# Fitting a nanobody to a greasy patch ringed with charge

The site on MOCS2A from Caerostris posed a mixed chemical problem. Its helices displayed leucines and a phenylalanine among charged side chains, next to a loop with exposed backbone. A binder had to cover the greasy surface while giving the surrounding polar groups suitable partners.

Target sequence: MQDDKVCVKLLFFAKARELMEKHEMETLFPPGPYNLRSLLLQIFKVCENLQPIAENIILAINEDYIDKMKKIILKDGDEIAVIPPLSGG

Starting nanobody: QVQLAETGGGLVQPGGARTLSCAASESISRFIILGWYRQAPGKPRELVAEILGGGEIDYGDSLKGRFTISRDNAANTVNLQMNNLAPEDTALYYCNAIRFPSGEEVDYWGQGTQVTVSS

Co-folded model of the target and the binder:
């Protein structure tokens, strides 16, 4: 069943923006529930160009960082930031 | 085609320690999830430990503290240090890695390495 998806905005920073060749992207995701593991998998399903930095990706929803303990239900308009680690530059 | 090869299994005395190693045919930095699972005969495969993108680590229930997963990017291996082993840890231990090479999730599994803890 795919008719209960929500529209989210993916935001790409630094190396992630370079790899995706765009700053942002709107896409449809199932609303969840997610944990860090399942959200990472969902993002890489639509963003395969991120694979070179897969080891180092950090996620935030609406400017709130996601760790392994967080449980997530996505809503229309949620912004998911895809953040590679600090590069110093 | 990614290949995963486990080493380090064998017979261990109760209370003993062992390190398992998983070598990958491609750079491990390209995988979103790297992990170890185990399966005892007649039981479902269960998570031992995994490393998520960004560095977060999950352990299977009651294994944290005894088992430690780490990655070694220089050796291109994912390692599992197991301490204070008991007969209930006897199982076939599998390396697992996940990525999306063509927009579809692909789960890679090794052939497994047997760890047997004598009683």
């Amino acid at each position: 069943m795919q008719d209960d998806k929500v529209c989210v905005k993916l935001l790409f920073f630094a190396k992630a923006r370079e790899l995706m060749e765009k700053h942002e992207m709107e896409t449809l995701f199932p609303p969840g529930p997610y944990n860090l593991r399942s959200l990472l998998l969902q993002i890489f399903k639509v963003c395969e160009n991120l694979q070179p930095i897969a080891e180092n990706i950090i996620l935030a929803i609406n400017e709130d960082y996601i760790d392994k303990m967080k449980k997530i239900i996505l809503k229309d308009g949620d912004e998911i930031a895809v953040i590679p680690p600090l590069s110093g530059g | 085609q990614v290949q995963l090869a486990e080493t380090g299994g064998g017979l261990v005395q109760p209370g003993g320690a062992r390190t398992l190693s998983c070598a990958a045919s491609e750079s491990i930095s390209r995988f979103i999830i790297l992990g170890w699972y185990r399966q005892a005969p007649g039981k479902p495969r269960e998570l031992v430990a995994e490393i998520l993108g960004g560095g977060e680590i999950d352990y299977g229930d009651s294994l944290k503290g005894r088992f430690t997963i780490s990655r070694d990017n220089a050796a291109n291996t994912v390692n599992l240090q197991m301490n204070n082993l008991a007969p209930e840890d006897t199982a076939l231990y599998y390396c697992n890695a996940i990525r999306f090479p063509s927009g579809e999730e692909v789960d890679y599994w090794g052939q497994g390495t047997q760890v047997t803890v004598s009683s």

All structures and binding changes here came from computer prediction, and none was measured. Residues are numbered sequentially along each chain, without an antibody numbering scheme, and every replacement was in the nanobody.

In the starting model, the binder's I32, I33, L52 and F100 covered the target's L36, R37, L41, F44 and K45. Binder E50 formed a salt bridge with target R37, while S29, G54, R71 and N73 surrounded the target's E55. This design was the first lead.

## Round 1: G54N and E56M

With G54N and E56M, predicted binding weakened sharply relative to the starting design. In CDR2, G54 had made backbone hydrogen bonds with the target's E55 and I57, and E56 had rested against target L36, D67 and K68. The variant had no reliable docked position, leaving the cause uncertain.

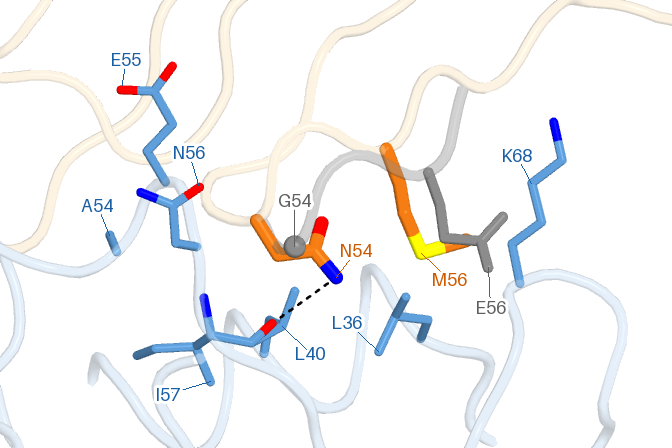
G54N and E56M near target L36, E55, I57 and K68, with old side chains gray, new ones orange and target residues blue. These views use one predicted model apiece and draw its polar contacts as dashes; the discussion ignores those that don't recur across predictions.

## Round 2: G53A and E56D

The takeaway for G53A with E56D was a large predicted improvement. G53 had only grazed the target, whereas alanine's methyl group settled against target L40 and A54, plausibly filling a small hydrophobic gap. The shorter D56 kept target L36 and K68 but let go of D67, perhaps easing repulsion between acids. Binder G54 also traded its backbone bond to target I57 for one to A54. The pair became the current lead.

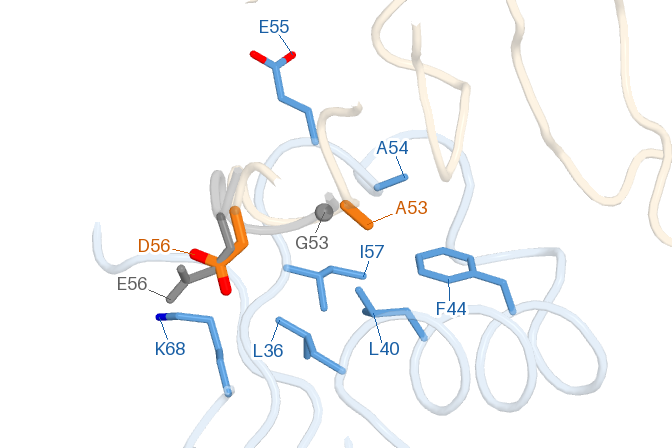
G53A and E56D near target L36, L40, A54 and K68.

## Round 3: S29P and G103D

The S29P and G103D mutant showed greatly diminished binding in the model. Position 29 in CDR1 touched the target only lightly either way in this comparison. In CDR3, D103 lost glycine's backbone hydrogen bond to target E48, a neighbor that may have repelled the new acid.

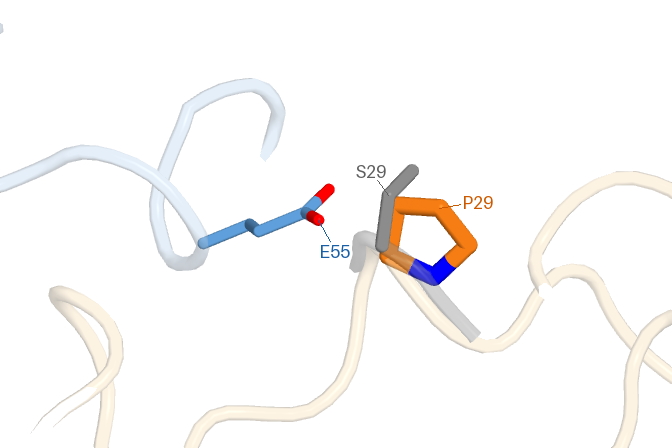
S29P beside target E55.

## Round 4: D56E and G103Y

The computed consequence of D56E and G103Y was weakened binding. The longer E56 kept target L36 but lost K68. Y103 gave up the backbone bond to target E48 and found no lasting partner. Either loss could have mattered.

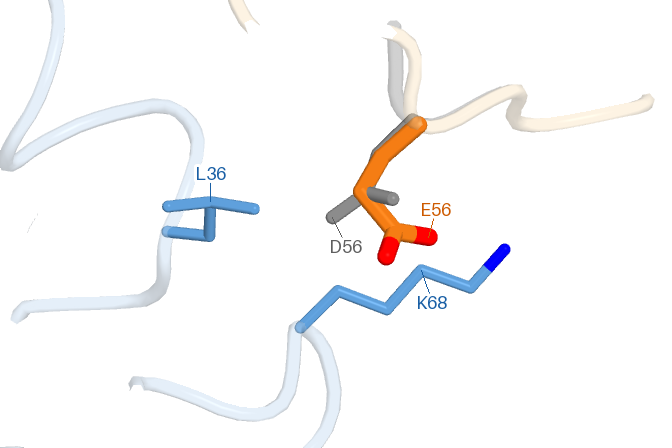
D56E beside target L36 and K68.

## Round 5: E50Y and F100L

With E50Y and F100L, predicted binding fell far below that of the current lead, and no convincing complex emerged. Tyrosine could not reproduce E50's salt bridge to target R37. Leucine offered less surface than the F100 ring, which had lain across target L41, F44 and K45.

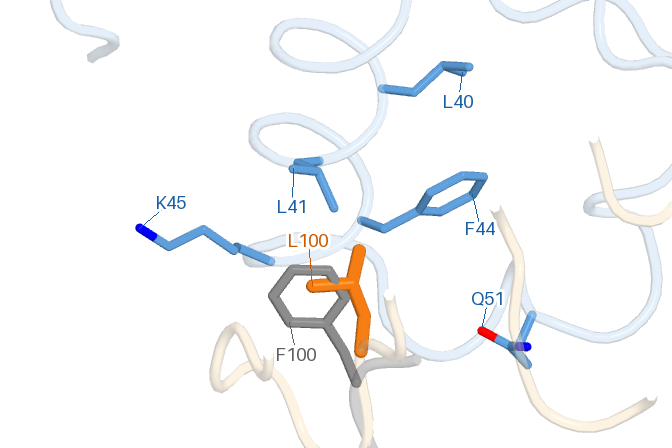
F100L among target L41, F44, K45 and Q51.

## Round 6: R30S and I33V

For R30S with I33V, the prediction was better binding. Position 30 stayed at the fringe, near target Q51. The smaller V33 drew back from target R37 and L41, while its neighbor I32 gained contact with target L40. Trimming may have let CDR1 settle differently, and both replacements were kept.

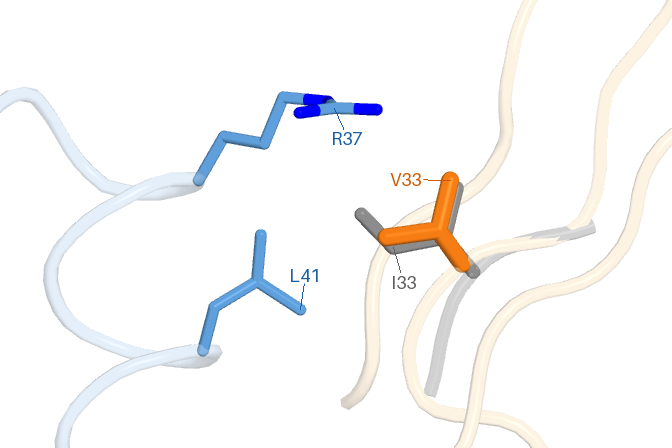
I33V beside target R37 and L41.

## Round 7: D58N and G103Y

The D58N and G103Y mutant had diminished predicted binding. Neutral asparagine gave up the salt bridge between CDR2's D58 and target K68. Y103 again lost the bond to target E48, and binder A53 slipped off target F44.

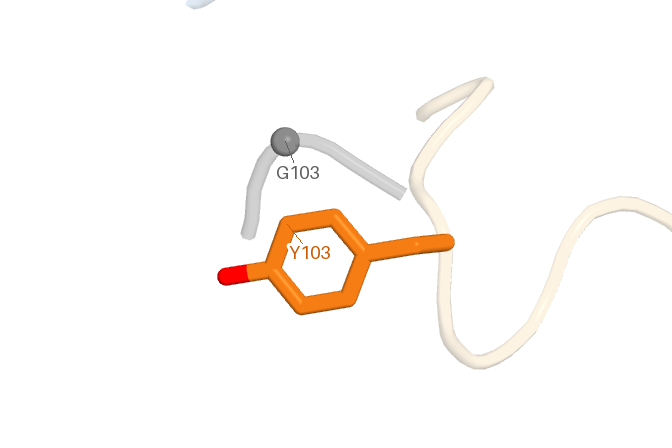
G103Y, with the old binder laid onto the new pose and no target residue close enough to draw.

## Round 8: S30R and F31L

S30R and F31L resulted in much weaker modelled binding, with no dependable pose. S30 and F31 had only brushed the target around Q51 and A54, so their contacts did not explain the drop.

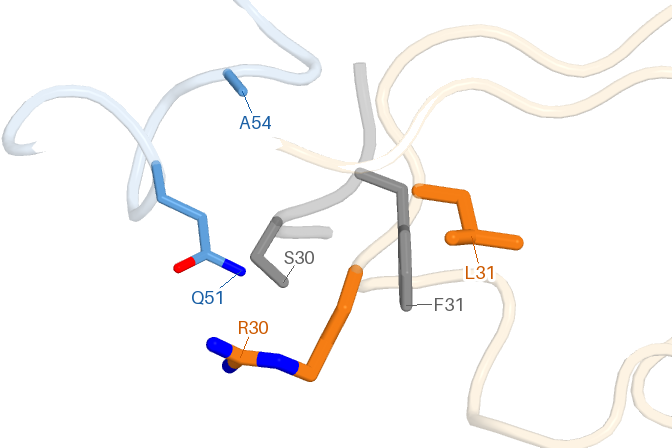
S30R and F31L near target Q51 and A54.

## Round 9: S29R and R99S

With S29R and R99S, predicted binding improved on the current lead. R29 kept serine's backbone bond and packing with target E55, and position 99 in CDR3 still only skimmed target Q51. The contacts offered no clear explanation, although a positive charge near that glutamate may have helped. Both replacements carried forward.

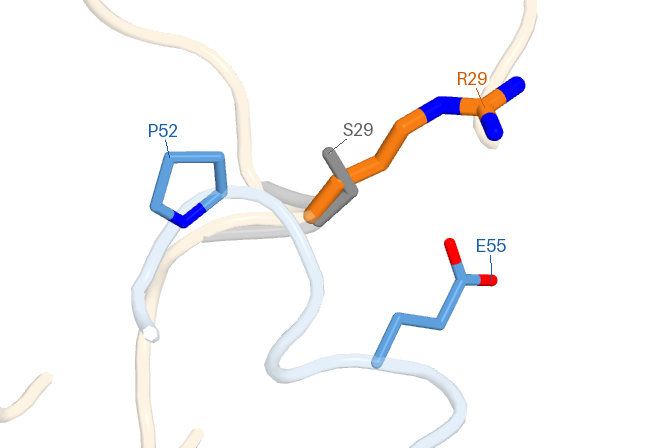
S29R beside target P52 and E55.

## Round 10: I32T and G54N

For I32T with G54N, the model indicated a steep deterioration and could not place the binder with confidence. Threonine put a hydroxyl where I32 had met target L40, L41, F44 and Q51, a mostly oily setting. Asparagine again replaced the glycine bonded to the target's loop backbone, where room may have been scarce.

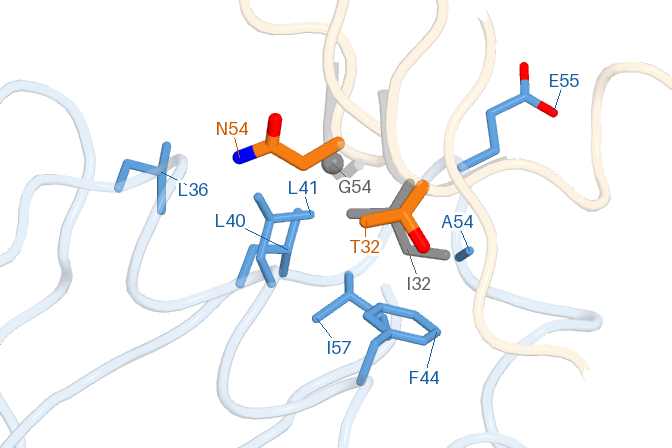
I32T and G54N near target L40, L41, F44, A54 and E55.

## Round 11: L52I and A53L

The L52I and A53L mutant showed severely diminished predicted binding and no credible pose. L52 had fitted against target L36, R37 and L40, and A53 against L40, F44 and A54. Both replacements were hydrophobic, so the shifted branch or added bulk was a likelier problem than polarity.

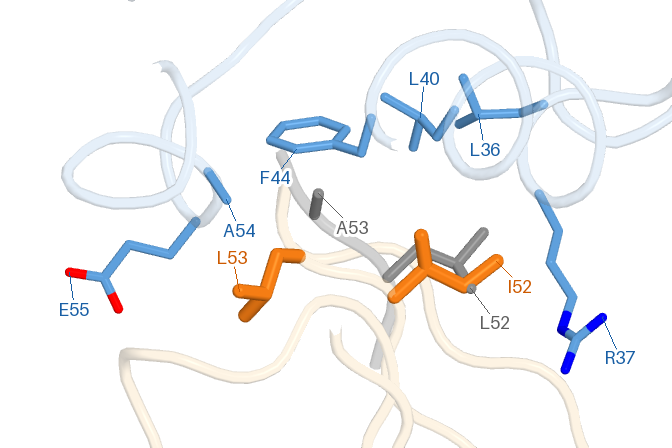
L52I and A53L near target L36, R37, L40 and F44.

## Round 12: A53G and G103S

The predicted consequence of A53G and G103S was far weaker binding. S103 kept the backbone bond to target E48 and even added another hydrogen bond. G53, however, lost alanine's packing on target L40, F44 and A54, and binder I32 lost target L41 and Q51. Together with round 2, this pointed to the methyl group's value without isolating it.

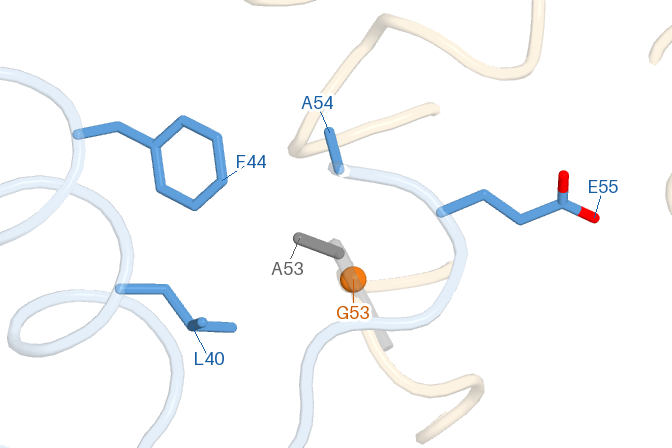
A53G beside target L40, F44 and A54.

## Round 13: F100I and S102A

With F100I and S102A, computed binding weakened relative to the current lead. I100 reached the same target residues as phenylalanine, and A102 gained a backbone bond to target E48. Yet CDR1 lost packing against target Q51 and E55, suggesting that the changes in CDR3 had shifted the wider fit.

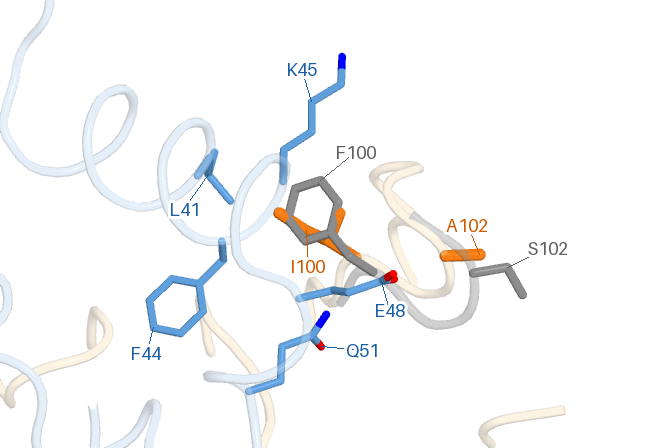
F100I and S102A near target L41, F44, K45 and E48.

## Round 14: L52G and S99G

For L52G with S99G, expected binding deteriorated heavily, and the docking became uncertain. Glycine removed the side chain that had covered target L36, R37 and L40. S99 had contributed little contact, though a glycine there might have loosened CDR3.

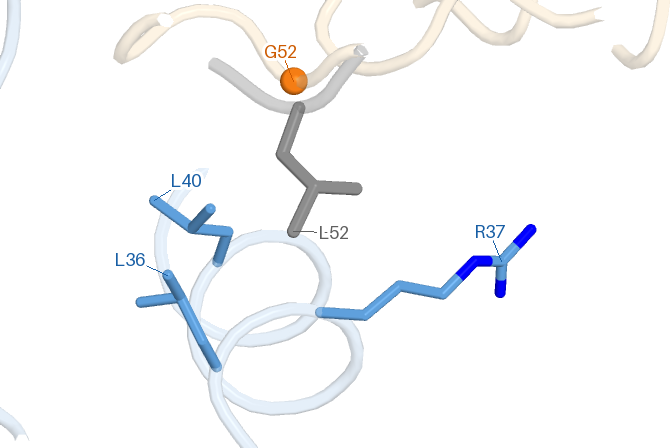
L52G near target L36, R37 and L40, with the variant laid onto the earlier design's pose.

## Round 15: I32V and P101R

The I32V and P101R mutant had enhanced predicted binding. V32 kept target F44 but released L40, L41 and Q51. R101, like the proline, only grazed target E48, but binder S102 gained a backbone bond to it. Removing proline may have freed the loop, and a positive charge may have suited the nearby acid. The pair became the current lead.

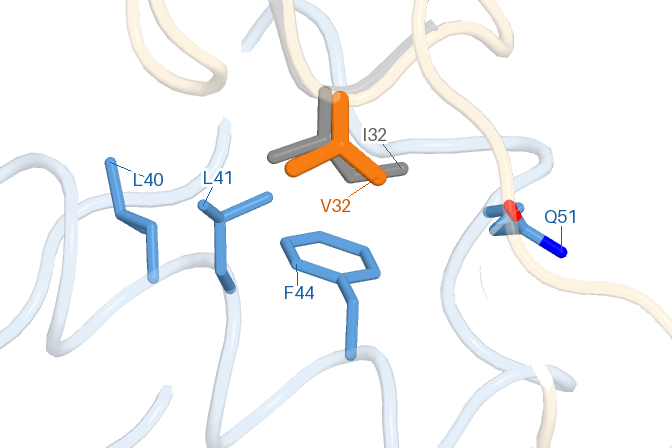
I32V beside target L40, L41, F44 and Q51.

## Round 16: R29Y and L52R

R29Y and L52R led to greatly weakened predicted binding, without a trustworthy pose. Tyrosine removed the salt bridge that R29 by now made with target E55. R52 brought a positive charge to a leucine-lined spot beside target R37, probably a poor match.

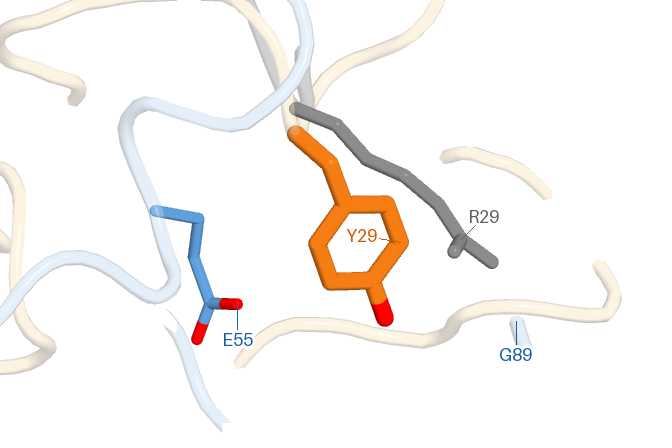
R29Y with target E55 and G89.

## Round 17: G54F and S99R

With G54F and S99R, modelled binding dropped far below that of the current lead. F54 reached target L40, I57, I58 and L59 and kept the backbone bond to E55, but lost the one to A54. Binder R29 lost its backbone bond and packing with target E55, and L52 left target L36. R99 remained peripheral. The ring seemed to gain its contacts by displacing others.

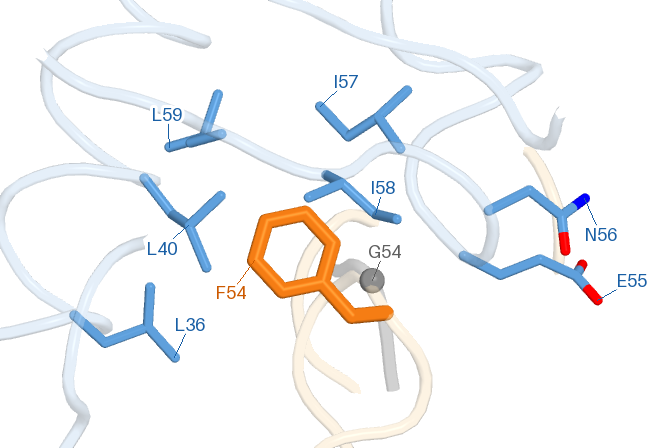
G54F among target L40, E55, I57, I58 and L59.

## Round 18: L52A and G54P

The takeaway for L52A with G54P was a large predicted deterioration, with no settled complex. Alanine probably could not span target L36, R37 and L40 as leucine had. Proline, rigid and lacking a backbone NH, likely disrupted the pairing with target A54 and E55.

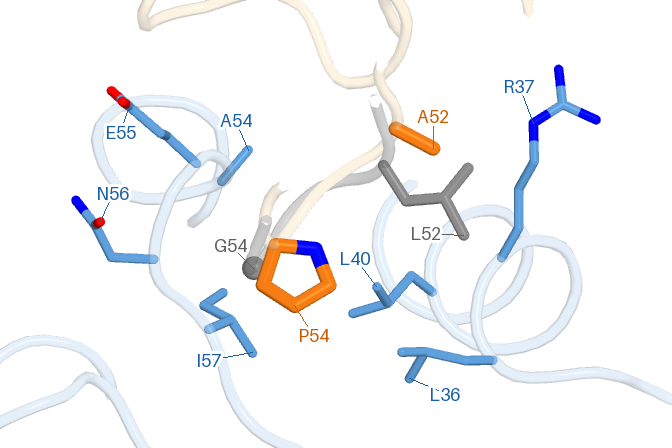
L52A and G54P near target L36, R37, L40, A54 and E55.

## What this target wants from a binder

The best design came from round 15 and carried S29R, R30S, I32V, I33V, G53A, E56D, R99S and P101R. It had a confidently modelled interface and was predicted to bind far better than the start.

Final nanobody: QVQLAETGGGLVQPGGARTLSCAASESIRSFVVLGWYRQAPGKPRELVAEILAGGDIDYGDSLKGRFTISRDNAANTVNLQMNNLAPEDTALYYCNAISFRSGEEVDYWGQGTQVTVSS

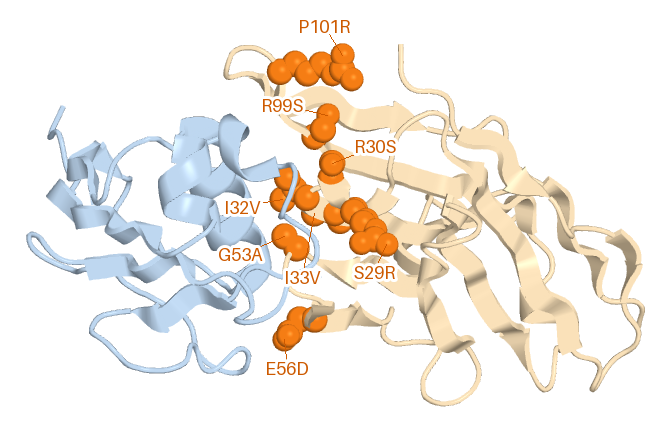
The final complex, with the target pale blue, the binder pale orange and side chains that differ from the start as orange spheres.

Replacements always came in pairs, so the preferences at single positions remain inferences. The predictions favored closely fitted hydrophobic side chains over the target's L36, L40, L41 and F44: leucine at binder position 52, alanine at 53, valine at 32 and phenylalanine at 100. They also favored glycine at 54, bonded to the backbone of target A54 and E55, and glycine at 103, which joined S102 in backbone bonds to target E48.

Around that center, the favored design matched the target's charges. Binder E50 paired with target R37, while R29 and R71 paired with target E55, supported by a hydrogen bond from N73. Short acids at 56 and 58, near target L36 and K68, also belonged to the preferred combination.

The predictions argued against any larger residue at 54, anything but alanine tried at 53, and replacing L52, F100 or G103. Extra contacts alone were a poor guide, since a bulky addition could come at the expense of the backbone pairing along the target's loop.